Nanobody variants against a RelE-family toxin

The target, a RelE-family toxin from an Abiotrophia toxin-antitoxin system: MTYSYEFTQKAEEDLEVILDYLTKELKNQQAAKKFLDALHECLKNLLVFPESGERVRNPYLPALGIRRKIIGHYIIYYAPYPKERKLRIIRLGHGLQDQAHLFMDLKSH

The starting nanobody: QLQLVESGGGLVQAGGSMRLSCAASRNLKGMVVGWHRQAPGKQRELVAKILYSVIEYADSVKGRFTISRDNTKNTVYLQMNSLKVEDTAVYYCAASAFAFLTVYWGQGTQVTVSS

The predicted pose of the binder on its target:
């Protein structure tokens, strides 16, 4: 059975901010396309191997079982739901960001 | 569940301009939306696509065609300038979720460029 995925509203906002930064601030359409290609490939692999991401220690949202994958300078945070055969894409962050801050922002907003 | 309807096609002289519209039955935010075309005897090819601020054009149309979207009207446009006879084709609107699990297609609209 194949998994499906969904982005949270916050993850969709993260994606838009990343793409706007690359295309508008850096004026680098090619970097944005490369990032999208890498994200797409990462998601395809996660649909086959949903638990392949590194487990994330998160004192704020421990029940979610959050995992991560690195995509260049960015990190995708997701939670697999095996019973529903679904991946929930929680956040997209920069590789140097503190994970706690990302999840505190999700709770705050 | 998503319906796409193209409009704006027709006959135009070479060097002219034409604007295609693709109206969607619901909001297209977060979707990859684009235009493809198929000339007689050829395979369908990508013309342009857009996701948020990321835009891609086929090399054959760069500088002549512009894709844009109006999320308040659930509509994507293809402005075609400096049209050439080789742009003659049926133009299709397409939309998909980012991971491309399902692609929704419109019915197509004919564009004919006469010399």
């Amino acid at each position: 059975m194949t998994y499906s995925y969904e982005f949270t509203q916050k993850a969709e906002e993260d994606l838009e901010v990343i793409l706007d930064y690359l295309t508008k601030e850096l004026k680098n359409q090619q970097a944005a396309k490369k990032f999208l290609d890498a994200l797409h490939e990462c998601l395809k692999n996660l649909l086959v191997f949903p638990e392949s991401g590194e487990r994330v220690r998160n004192p704020y949202l421990p029940a979610l079982g959050i995992r991560r994958k690195i995509i260049g300078h960015y990190i995708i945070y997701y939670a697999p739901y095996p019973k529903e055969r679904k991946l929930r894409i929680i956040r997209l962050g920069h590789g140097l960001q503190d994970q706690a801050h990302l999840f505190m922002d999700l709770k705050s907003h | 569940q998503l319906q796409l309807v193209e409009s704006g096609g027709g006959l135009v002289q070479a060097g002219g301009s034409m604007r295609l519209s693709c109206a969607a039955s619901r909001n297209l935010k977060g979707m990859v939306v684009g235009w493809h075309r198929q000339a007689p005897g050829k395979q369908r090819e990508l013309v342009a696509k857009i996701l948020y601020s990321v835009i891609e054009y086929a090399d054959s149309v760069k500088g002549r065609f512009t894709i844009s979207r109006d999320n308040t009207k659930n509509t994507v446009y293809l402005q075609m300038n400096s049209l050439k006879v080789e742009d003659t084709a049926v133009y299709y609107c397409a939309a998909s979720a980012f991971a491309f699990l399902t692609v929704y297609w419109g019915q197509g609209t004919q564009v004919t460029v006469s010399s």

The target site is mostly helical. Leu15, Leu19, Leu36, Leu39, Leu43 and Leu47 supply hydrophobic surface, alongside polar residues such as Glu16, Asp20, Thr23, Gln29, Lys33 and His40, and a strand adds Tyr5 and Phe7. Numbering is sequential along each chain and follows no antibody scheme. All structures and binding effects here are computed, not measured. Each variant is built on the running best, initially the starting nanobody.

Q: Binder Val54, in CDR2, rests against target Leu19 and Leu36. What does leucine in its place do?

A: It is predicted to be neutral and is not kept. Leucine meets target Ala32, Lys33 and Leu36 but leaves Leu19, apparently an even trade.

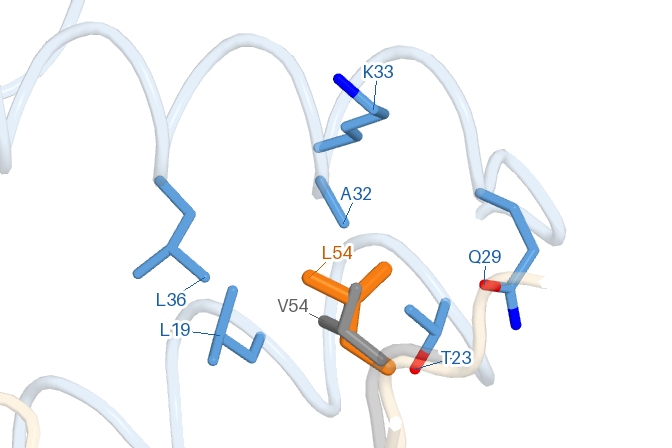
Leucine in place of Val54 near target Leu19, Ala32, Lys33 and Leu36, with the old side chain gray, the new one orange and target residues blue. Dashes in these pictures mark polar contacts in a single prediction; the text follows the consensus of the predictions, so the two can differ.

Q: Binder Phe98, in CDR3, nestles among target Leu36, Leu39, His40 and Leu43. What happens with serine in its place?

A: Predicted affinity falls. No reliable pose emerges, but a small polar side chain probably cannot cover this largely hydrophobic patch.

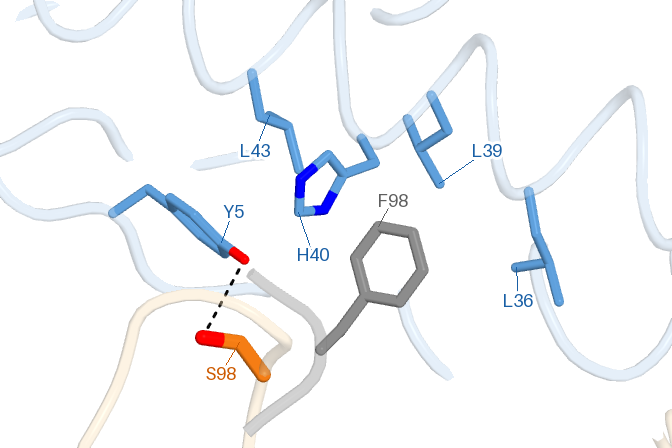
Serine in place of Phe98, near target Leu36, Leu39, His40 and Leu43.

Q: Binder Tyr52, in CDR2, lies against target Leu15, Glu16 and Leu19. What about histidine in place of both Tyr52 and Phe98?

A: The pair is predicted to be deleterious. The pose is uncertain. Smaller, more polar rings may suit the target's leucines less well, though neither replacement is tested alone.

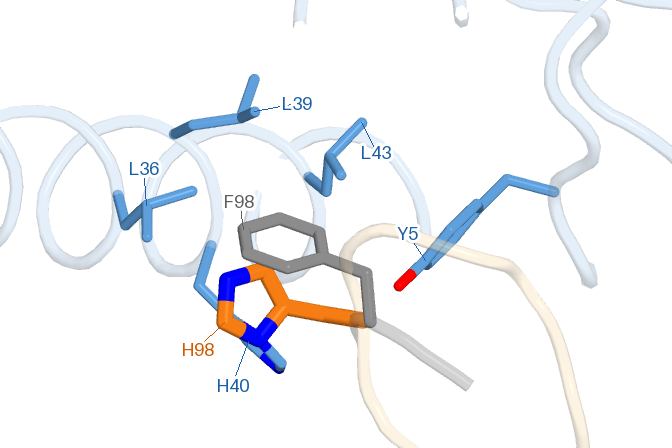
Histidine in place of Phe98, near target Leu36, Leu39, His40 and Leu43.

Q: Binder Leu51, in CDR2, touches only target Leu36. How does tyrosine in its place fare?

A: Predicted affinity rises, and this becomes the running best. Tyrosine reaches target Leu15 and Leu19 as well as Leu36, so its ring probably buries more hydrophobic surface. Binder Ser53 also settles against target Thr23.

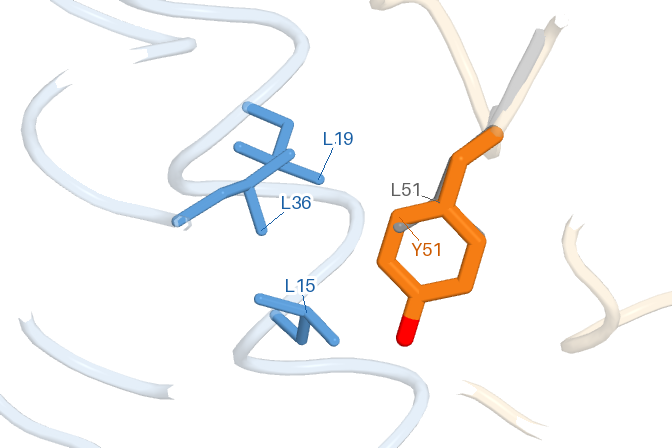
Tyrosine in place of Leu51, near target Leu15, Leu19 and Leu36.

Q: Binder Ile55, in CDR2, makes a backbone hydrogen bond to target Gln29. What does glutamate in its place do?

A: It is predicted to be tolerated, without gain, so isoleucine stays. The bond persists, and its reliance on the backbone likely explains the indifference.

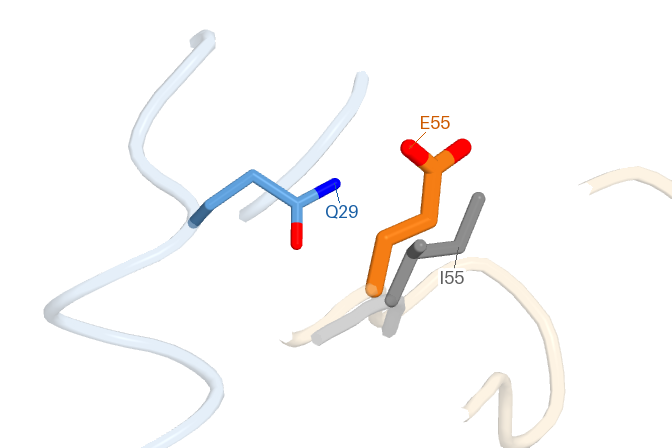
Glutamate in place of Ile55, near target Gln29.

Q: Binder Tyr51 spans three target leucines, while Ser53 in the same loop hydrogen-bonds to target Asp20, Thr23, Gln29 and the Leu19 backbone. What follows from leucine in place of Tyr51 and aspartate in place of Ser53?

A: Predicted affinity falls sharply, and the complex cannot be placed with confidence. Leucine undoes the earlier gain, and aspartate may add repulsion from target Asp20.

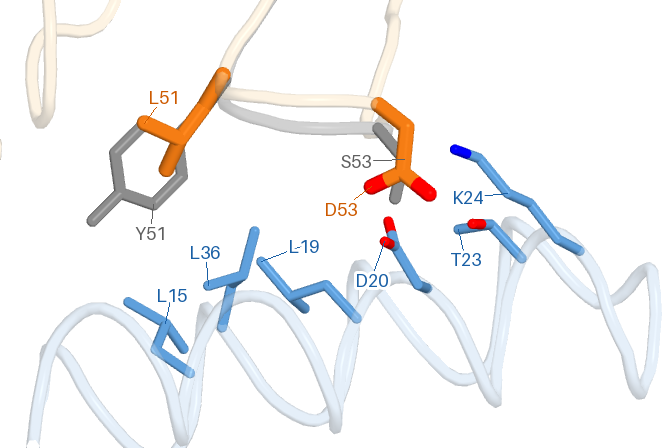
Leucine in place of Tyr51 and aspartate in place of Ser53, laid onto the earlier pose near target Leu19, Asp20 and Thr23.

Q: Binder Tyr52 and Phe98 cover the patches around target Leu15 and Leu39, respectively. What about phenylalanine in place of Tyr52 and valine in place of Phe98?

A: Together they are predicted to be highly damaging. There is no dependable pose. Valine is plausibly too short for its patch, but the lost tyrosine hydroxyl could also matter.

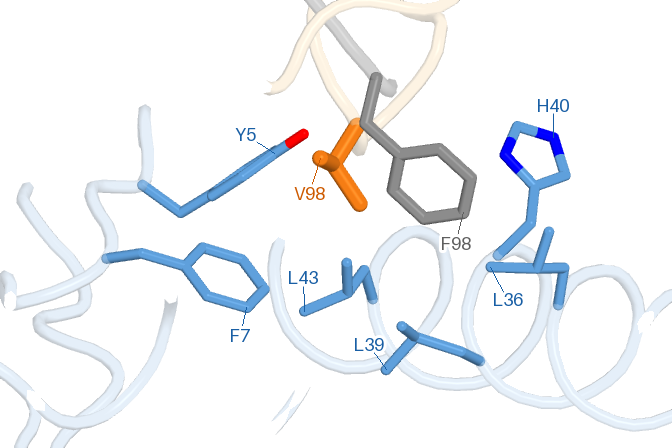
Valine in place of Phe98, near target Phe7, Leu36, Leu39 and Leu43.

Q: Binder Lys29, in CDR1, forms a salt bridge with target Glu16. What happens with serine in place of Lys29 and asparagine in place of the leucine-facing Tyr51?

A: A large fall in affinity is predicted. The binding geometry is unresolved, and losing the charge pair, the aromatic packing or both could be responsible.

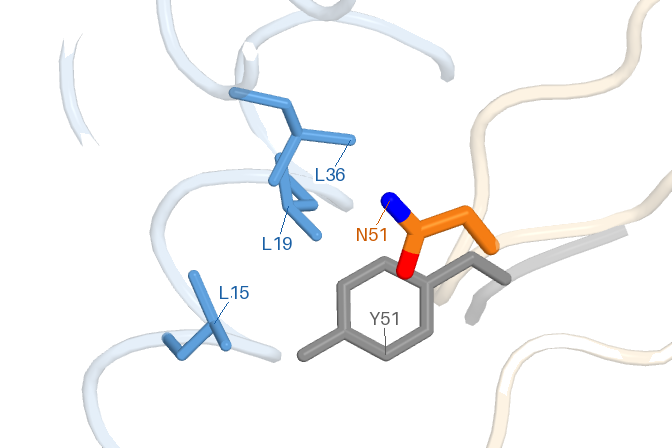
Asparagine in place of Tyr51, laid onto the earlier pose near target Leu15, Leu19 and Leu36.

Q: Binder Glu56, in CDR2, forms a salt bridge with target Lys33, and binder Ala99, in CDR3, touches target Tyr5 and His40. How do aspartate in place of Glu56 and leucine in place of Ala99 fare?

A: They are predicted to be beneficial, and both join the running best. Aspartate keeps the salt bridge and also packs against target Lys33. Leucine retains alanine's contacts, including a backbone hydrogen bond to target Tyr5, and extends to Leu43 and Leu47. Either gain in packing could explain the result.

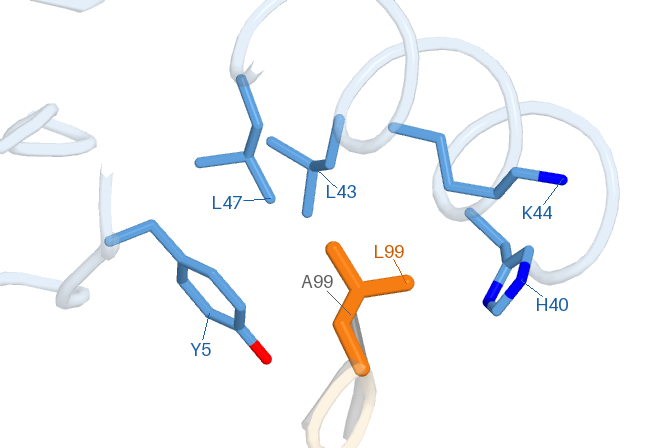
Leucine in place of Ala99, near target Tyr5, His40, Leu43 and Leu47.

Q: Binder Tyr51 now contacts target Leu15 and Leu36. What does isoleucine in its place do?

A: Predicted affinity falls. Isoleucine only grazes target Leu36, suggesting that this position needs reach as well as hydrophobicity.

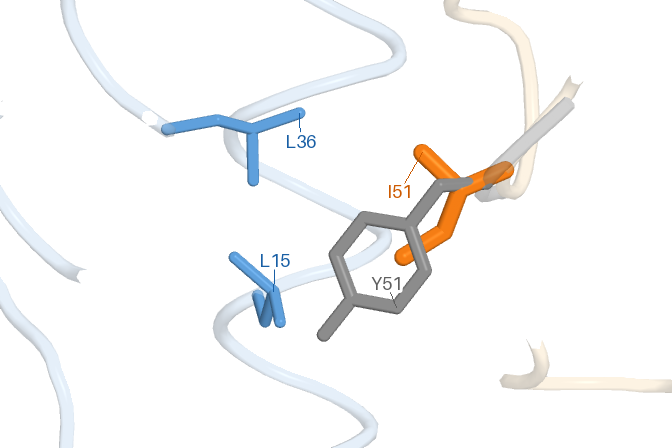
Isoleucine in place of Tyr51, near target Leu15 and Leu36.

Q: Binder Tyr51 and Phe98 both lean on target leucines, sharing Leu36. What about glycine in place of Tyr51 and arginine in place of Phe98?

A: This variant is predicted to be strongly deleterious. It yields no trustworthy pose, but glycine presumably leaves a gap while arginine brings charge to a hydrophobic patch.

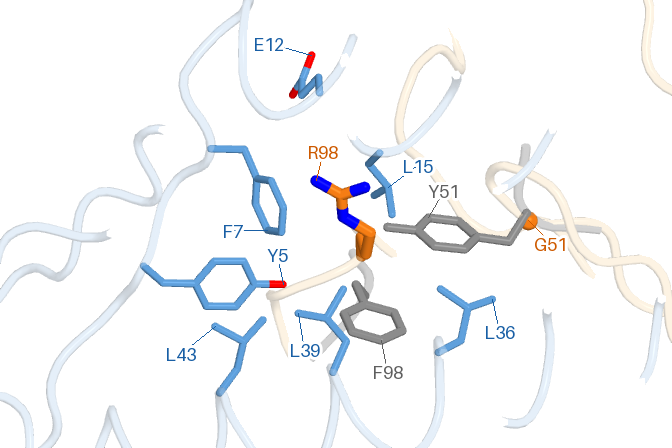
Glycine in place of Tyr51 and arginine in place of Phe98, laid onto the earlier pose near target Leu15, Leu36 and Leu39.

Q: Binder Val54 touches target Leu19, Lys33 and Leu36, and binder Asp56 pairs with that lysine. What follows from leucine in place of Val54 and serine in place of Asp56?

A: Predicted affinity drops steeply, with the pose left in doubt. Since leucine alone is neutral in the starting design, the lost negative charge is the likelier cause, although leucine may fit differently here.

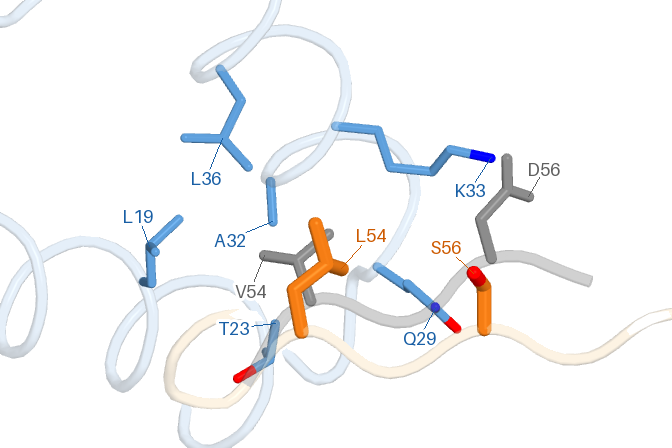
Leucine in place of Val54 and serine in place of Asp56, near target Leu19, Lys33 and Leu36.

Q: Binder Phe100, in CDR3, brushes target Tyr5. How does tryptophan in its place fare?

A: Predicted affinity is about unchanged, so phenylalanine stays. Tryptophan finds no lasting contact with the target, so its extra surface probably goes unused.

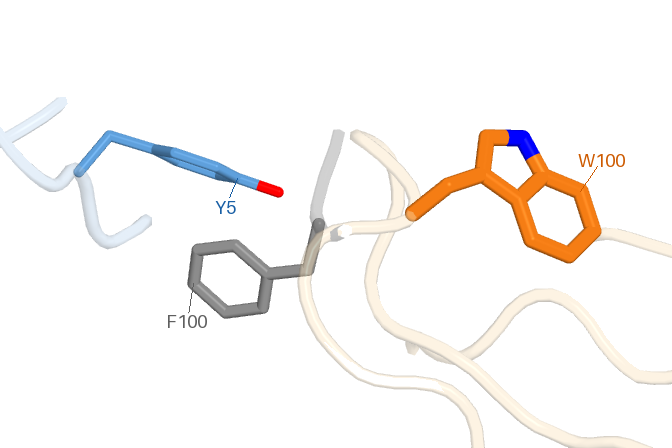
Tryptophan in place of Phe100, near target Tyr5.

Q: Binder Ser53 hydrogen-bonds to target Asp20, Thr23, Gln29 and the Leu19 backbone. What happens with valine in its place?

A: The replacement is predicted to be severely damaging. Valine rests against target Leu19 and Thr23, but of those bonds only the one from its backbone to Gln29 survives. Binder Lys29 also loses its salt bridge. The serine hydroxyl appears to anchor a polar network that packing cannot replace.

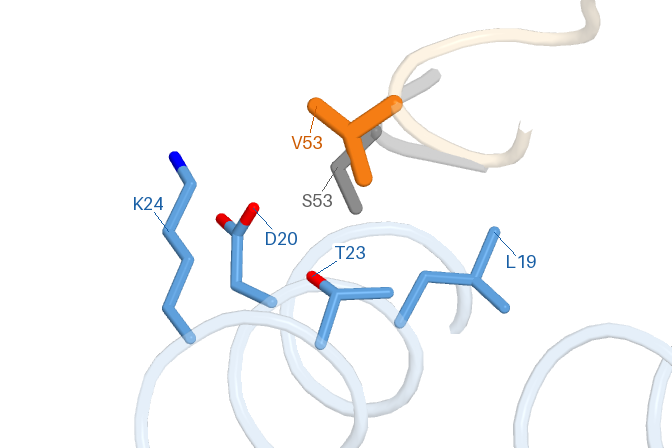
Valine in place of Ser53, near target Leu19, Asp20 and Thr23.

Q: The backbone of binder Ile55 now bonds to target Gln29 and Lys33, while binder Phe98 covers the patch around target Leu39. What about tyrosine in place of Ile55 and glycine in place of Phe98?

A: Predicted affinity falls. Tyrosine lies against target Gln29 and keeps that bond but loses the one to Lys33. Glycine leaves the patch and merely skims target Tyr5, so the missing ring is probably the main cost.

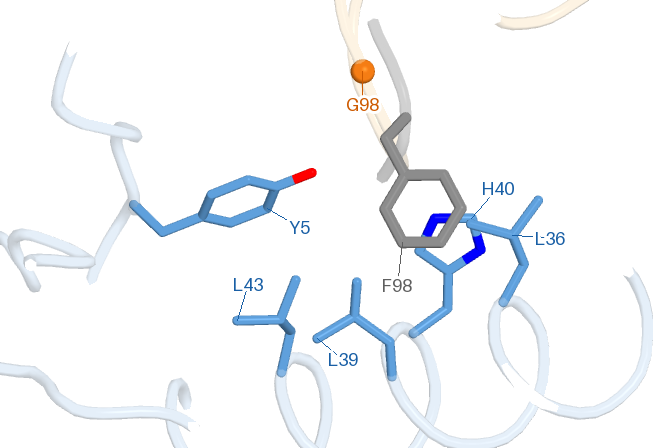
Glycine in place of Phe98, near target Tyr5, Leu36, Leu39 and Leu43.

Q: At the two binder rings beside target Leu36, what do asparagine in place of Tyr51 and tyrosine in place of Phe98 do?

A: They are predicted to be very deleterious. No clear pose is found. Asparagine probably sacrifices hydrophobic packing, and the effect of the added hydroxyl at binder position 98 cannot be separated from that.

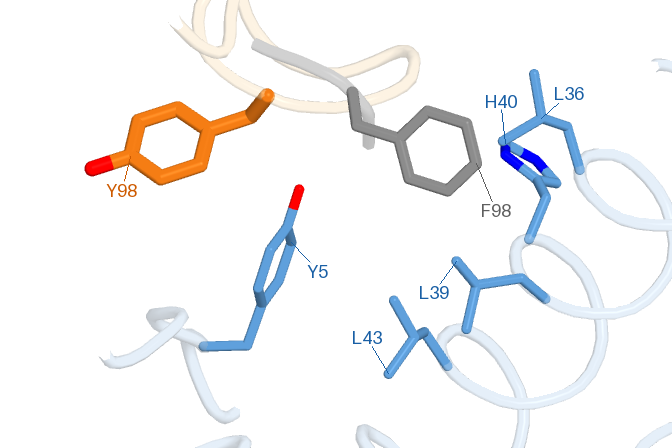
Tyrosine in place of Phe98, laid onto the earlier pose near target Leu36, Leu39, His40 and Leu43.

Q: Neither binder Leu28, in CDR1, nor Ala97, in CDR3, contacts the target consistently. What follows from isoleucine in place of Leu28 and aspartate in place of Ala97?

A: Predicted affinity rises greatly, and both enter the running best. Isoleucine still lacks a stable contact, whereas aspartate hydrogen-bonds to and packs against target Tyr5. Binder Phe98 also reaches target Phe7. A better hold on the strand is the likely reason, though neither replacement is isolated.

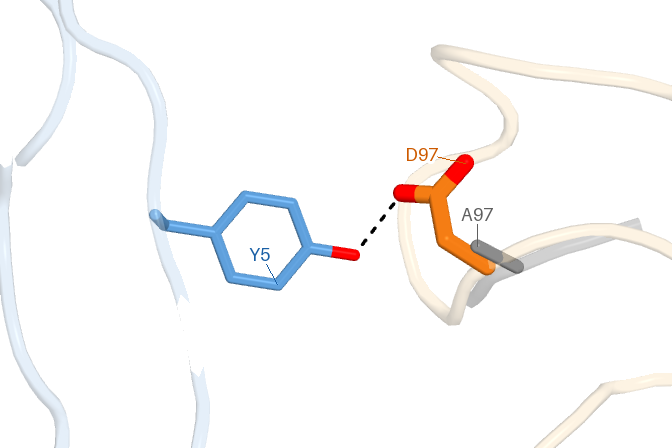
Aspartate in place of Ala97, near target Tyr5.

Q: Binder Val54 meets target Leu19, Lys33 and Leu36, and binder Leu99 meets target Tyr5, His40, Leu43 and Leu47. How do tyrosine in place of Val54 and threonine in place of Leu99 fare?

A: The combination is predicted to be damaging. Tyrosine trades target Leu19 for Gln29 and Ala32, and binder Ser53 and Ile55 each lose a backbone hydrogen bond. Threonine gives up target His40, Leu43 and the bond to Tyr5. A displaced CDR2 and thinner CDR3 packing may both contribute.

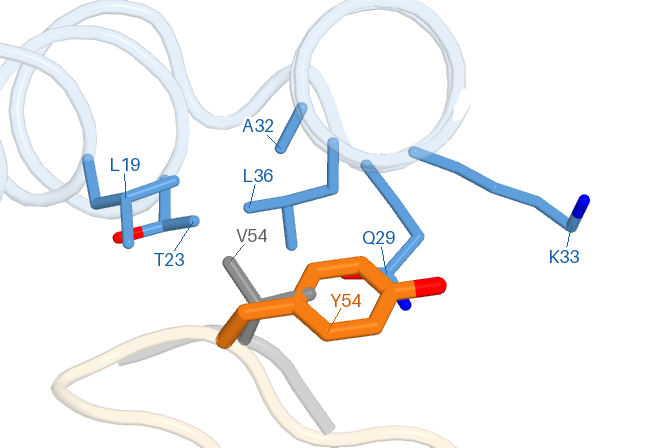
Tyrosine in place of Val54, near target Leu19, Gln29, Ala32 and Lys33.

Q: Binder Leu99 links target Tyr5 with the helix bearing Leu43, and binder Phe100 now grazes target His40. What happens with phenylalanine in place of Leu99 and arginine in place of Phe100?

A: Predicted affinity falls a long way. Phenylalanine adds target Lys44 but loses the backbone bond to Tyr5, and arginine finds no steady partner. Binder Asp97, Phe98 and Leu101 all lose packing against the strand, suggesting that one or both replacements shift CDR3.

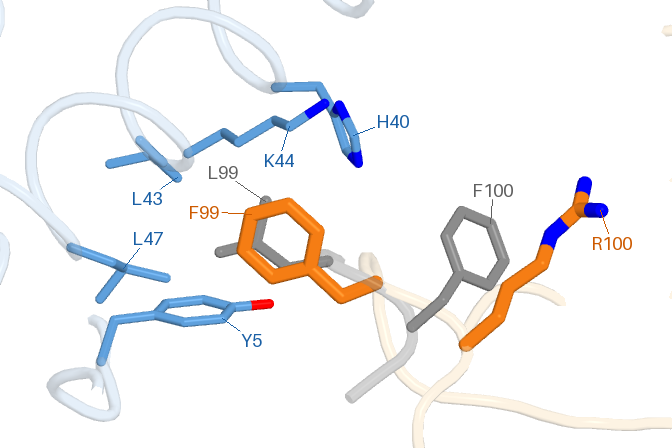
Phenylalanine in place of Leu99 and arginine in place of Phe100, near target Tyr5, His40 and Lys44.

The best design overall carries Ile28, Tyr51, Asp56, Asp97 and Leu99, has a confidently modelled interface, and is predicted to bind far better than the start: QLQLVESGGGLVQAGGSMRLSCAASRNIKGMVVGWHRQAPGKQRELVAKIYYSVIDYADSVKGRFTISRDNTKNTVYLQMNSLKVEDTAVYYCAASDFLFLTVYWGQGTQVTVSS

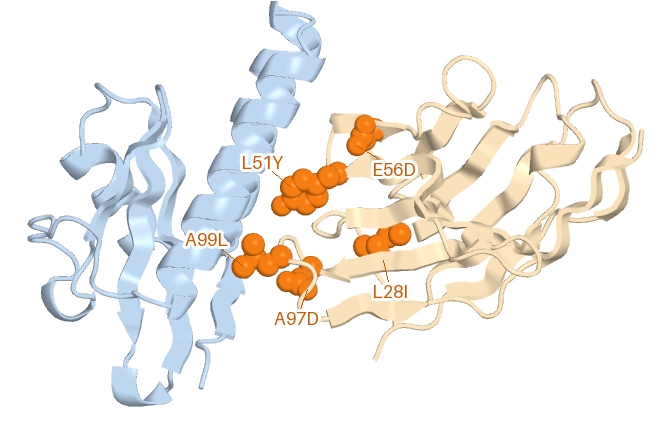
The final complex, with the target pale blue, the binder pale orange and side chains that differ from the start as orange spheres.

The predictions favor a binder that covers the target's leucines with both CDR2 and CDR3 and surrounds that packing with polar contacts. In CDR2, this means tyrosines at 51 and 52, a small hydroxyl at 53 for target Asp20 and Thr23, a modest hydrophobic residue at 54, and an acid at 56 for target Lys33. In CDR3, it means aspartate at 97 for target Tyr5, phenylalanine at 98 and leucine at 99. Binder Lys29 adds a salt bridge to target Glu16, while binder positions 55 and 100 allow some variation.

The predictions most clearly disfavor giving up the rings at binder positions 51 and 98 or the hydroxyl at 53. Paired replacements also caution, less directly, against removing the charge at 29 or 56 and against bulky rings at 54 or 99.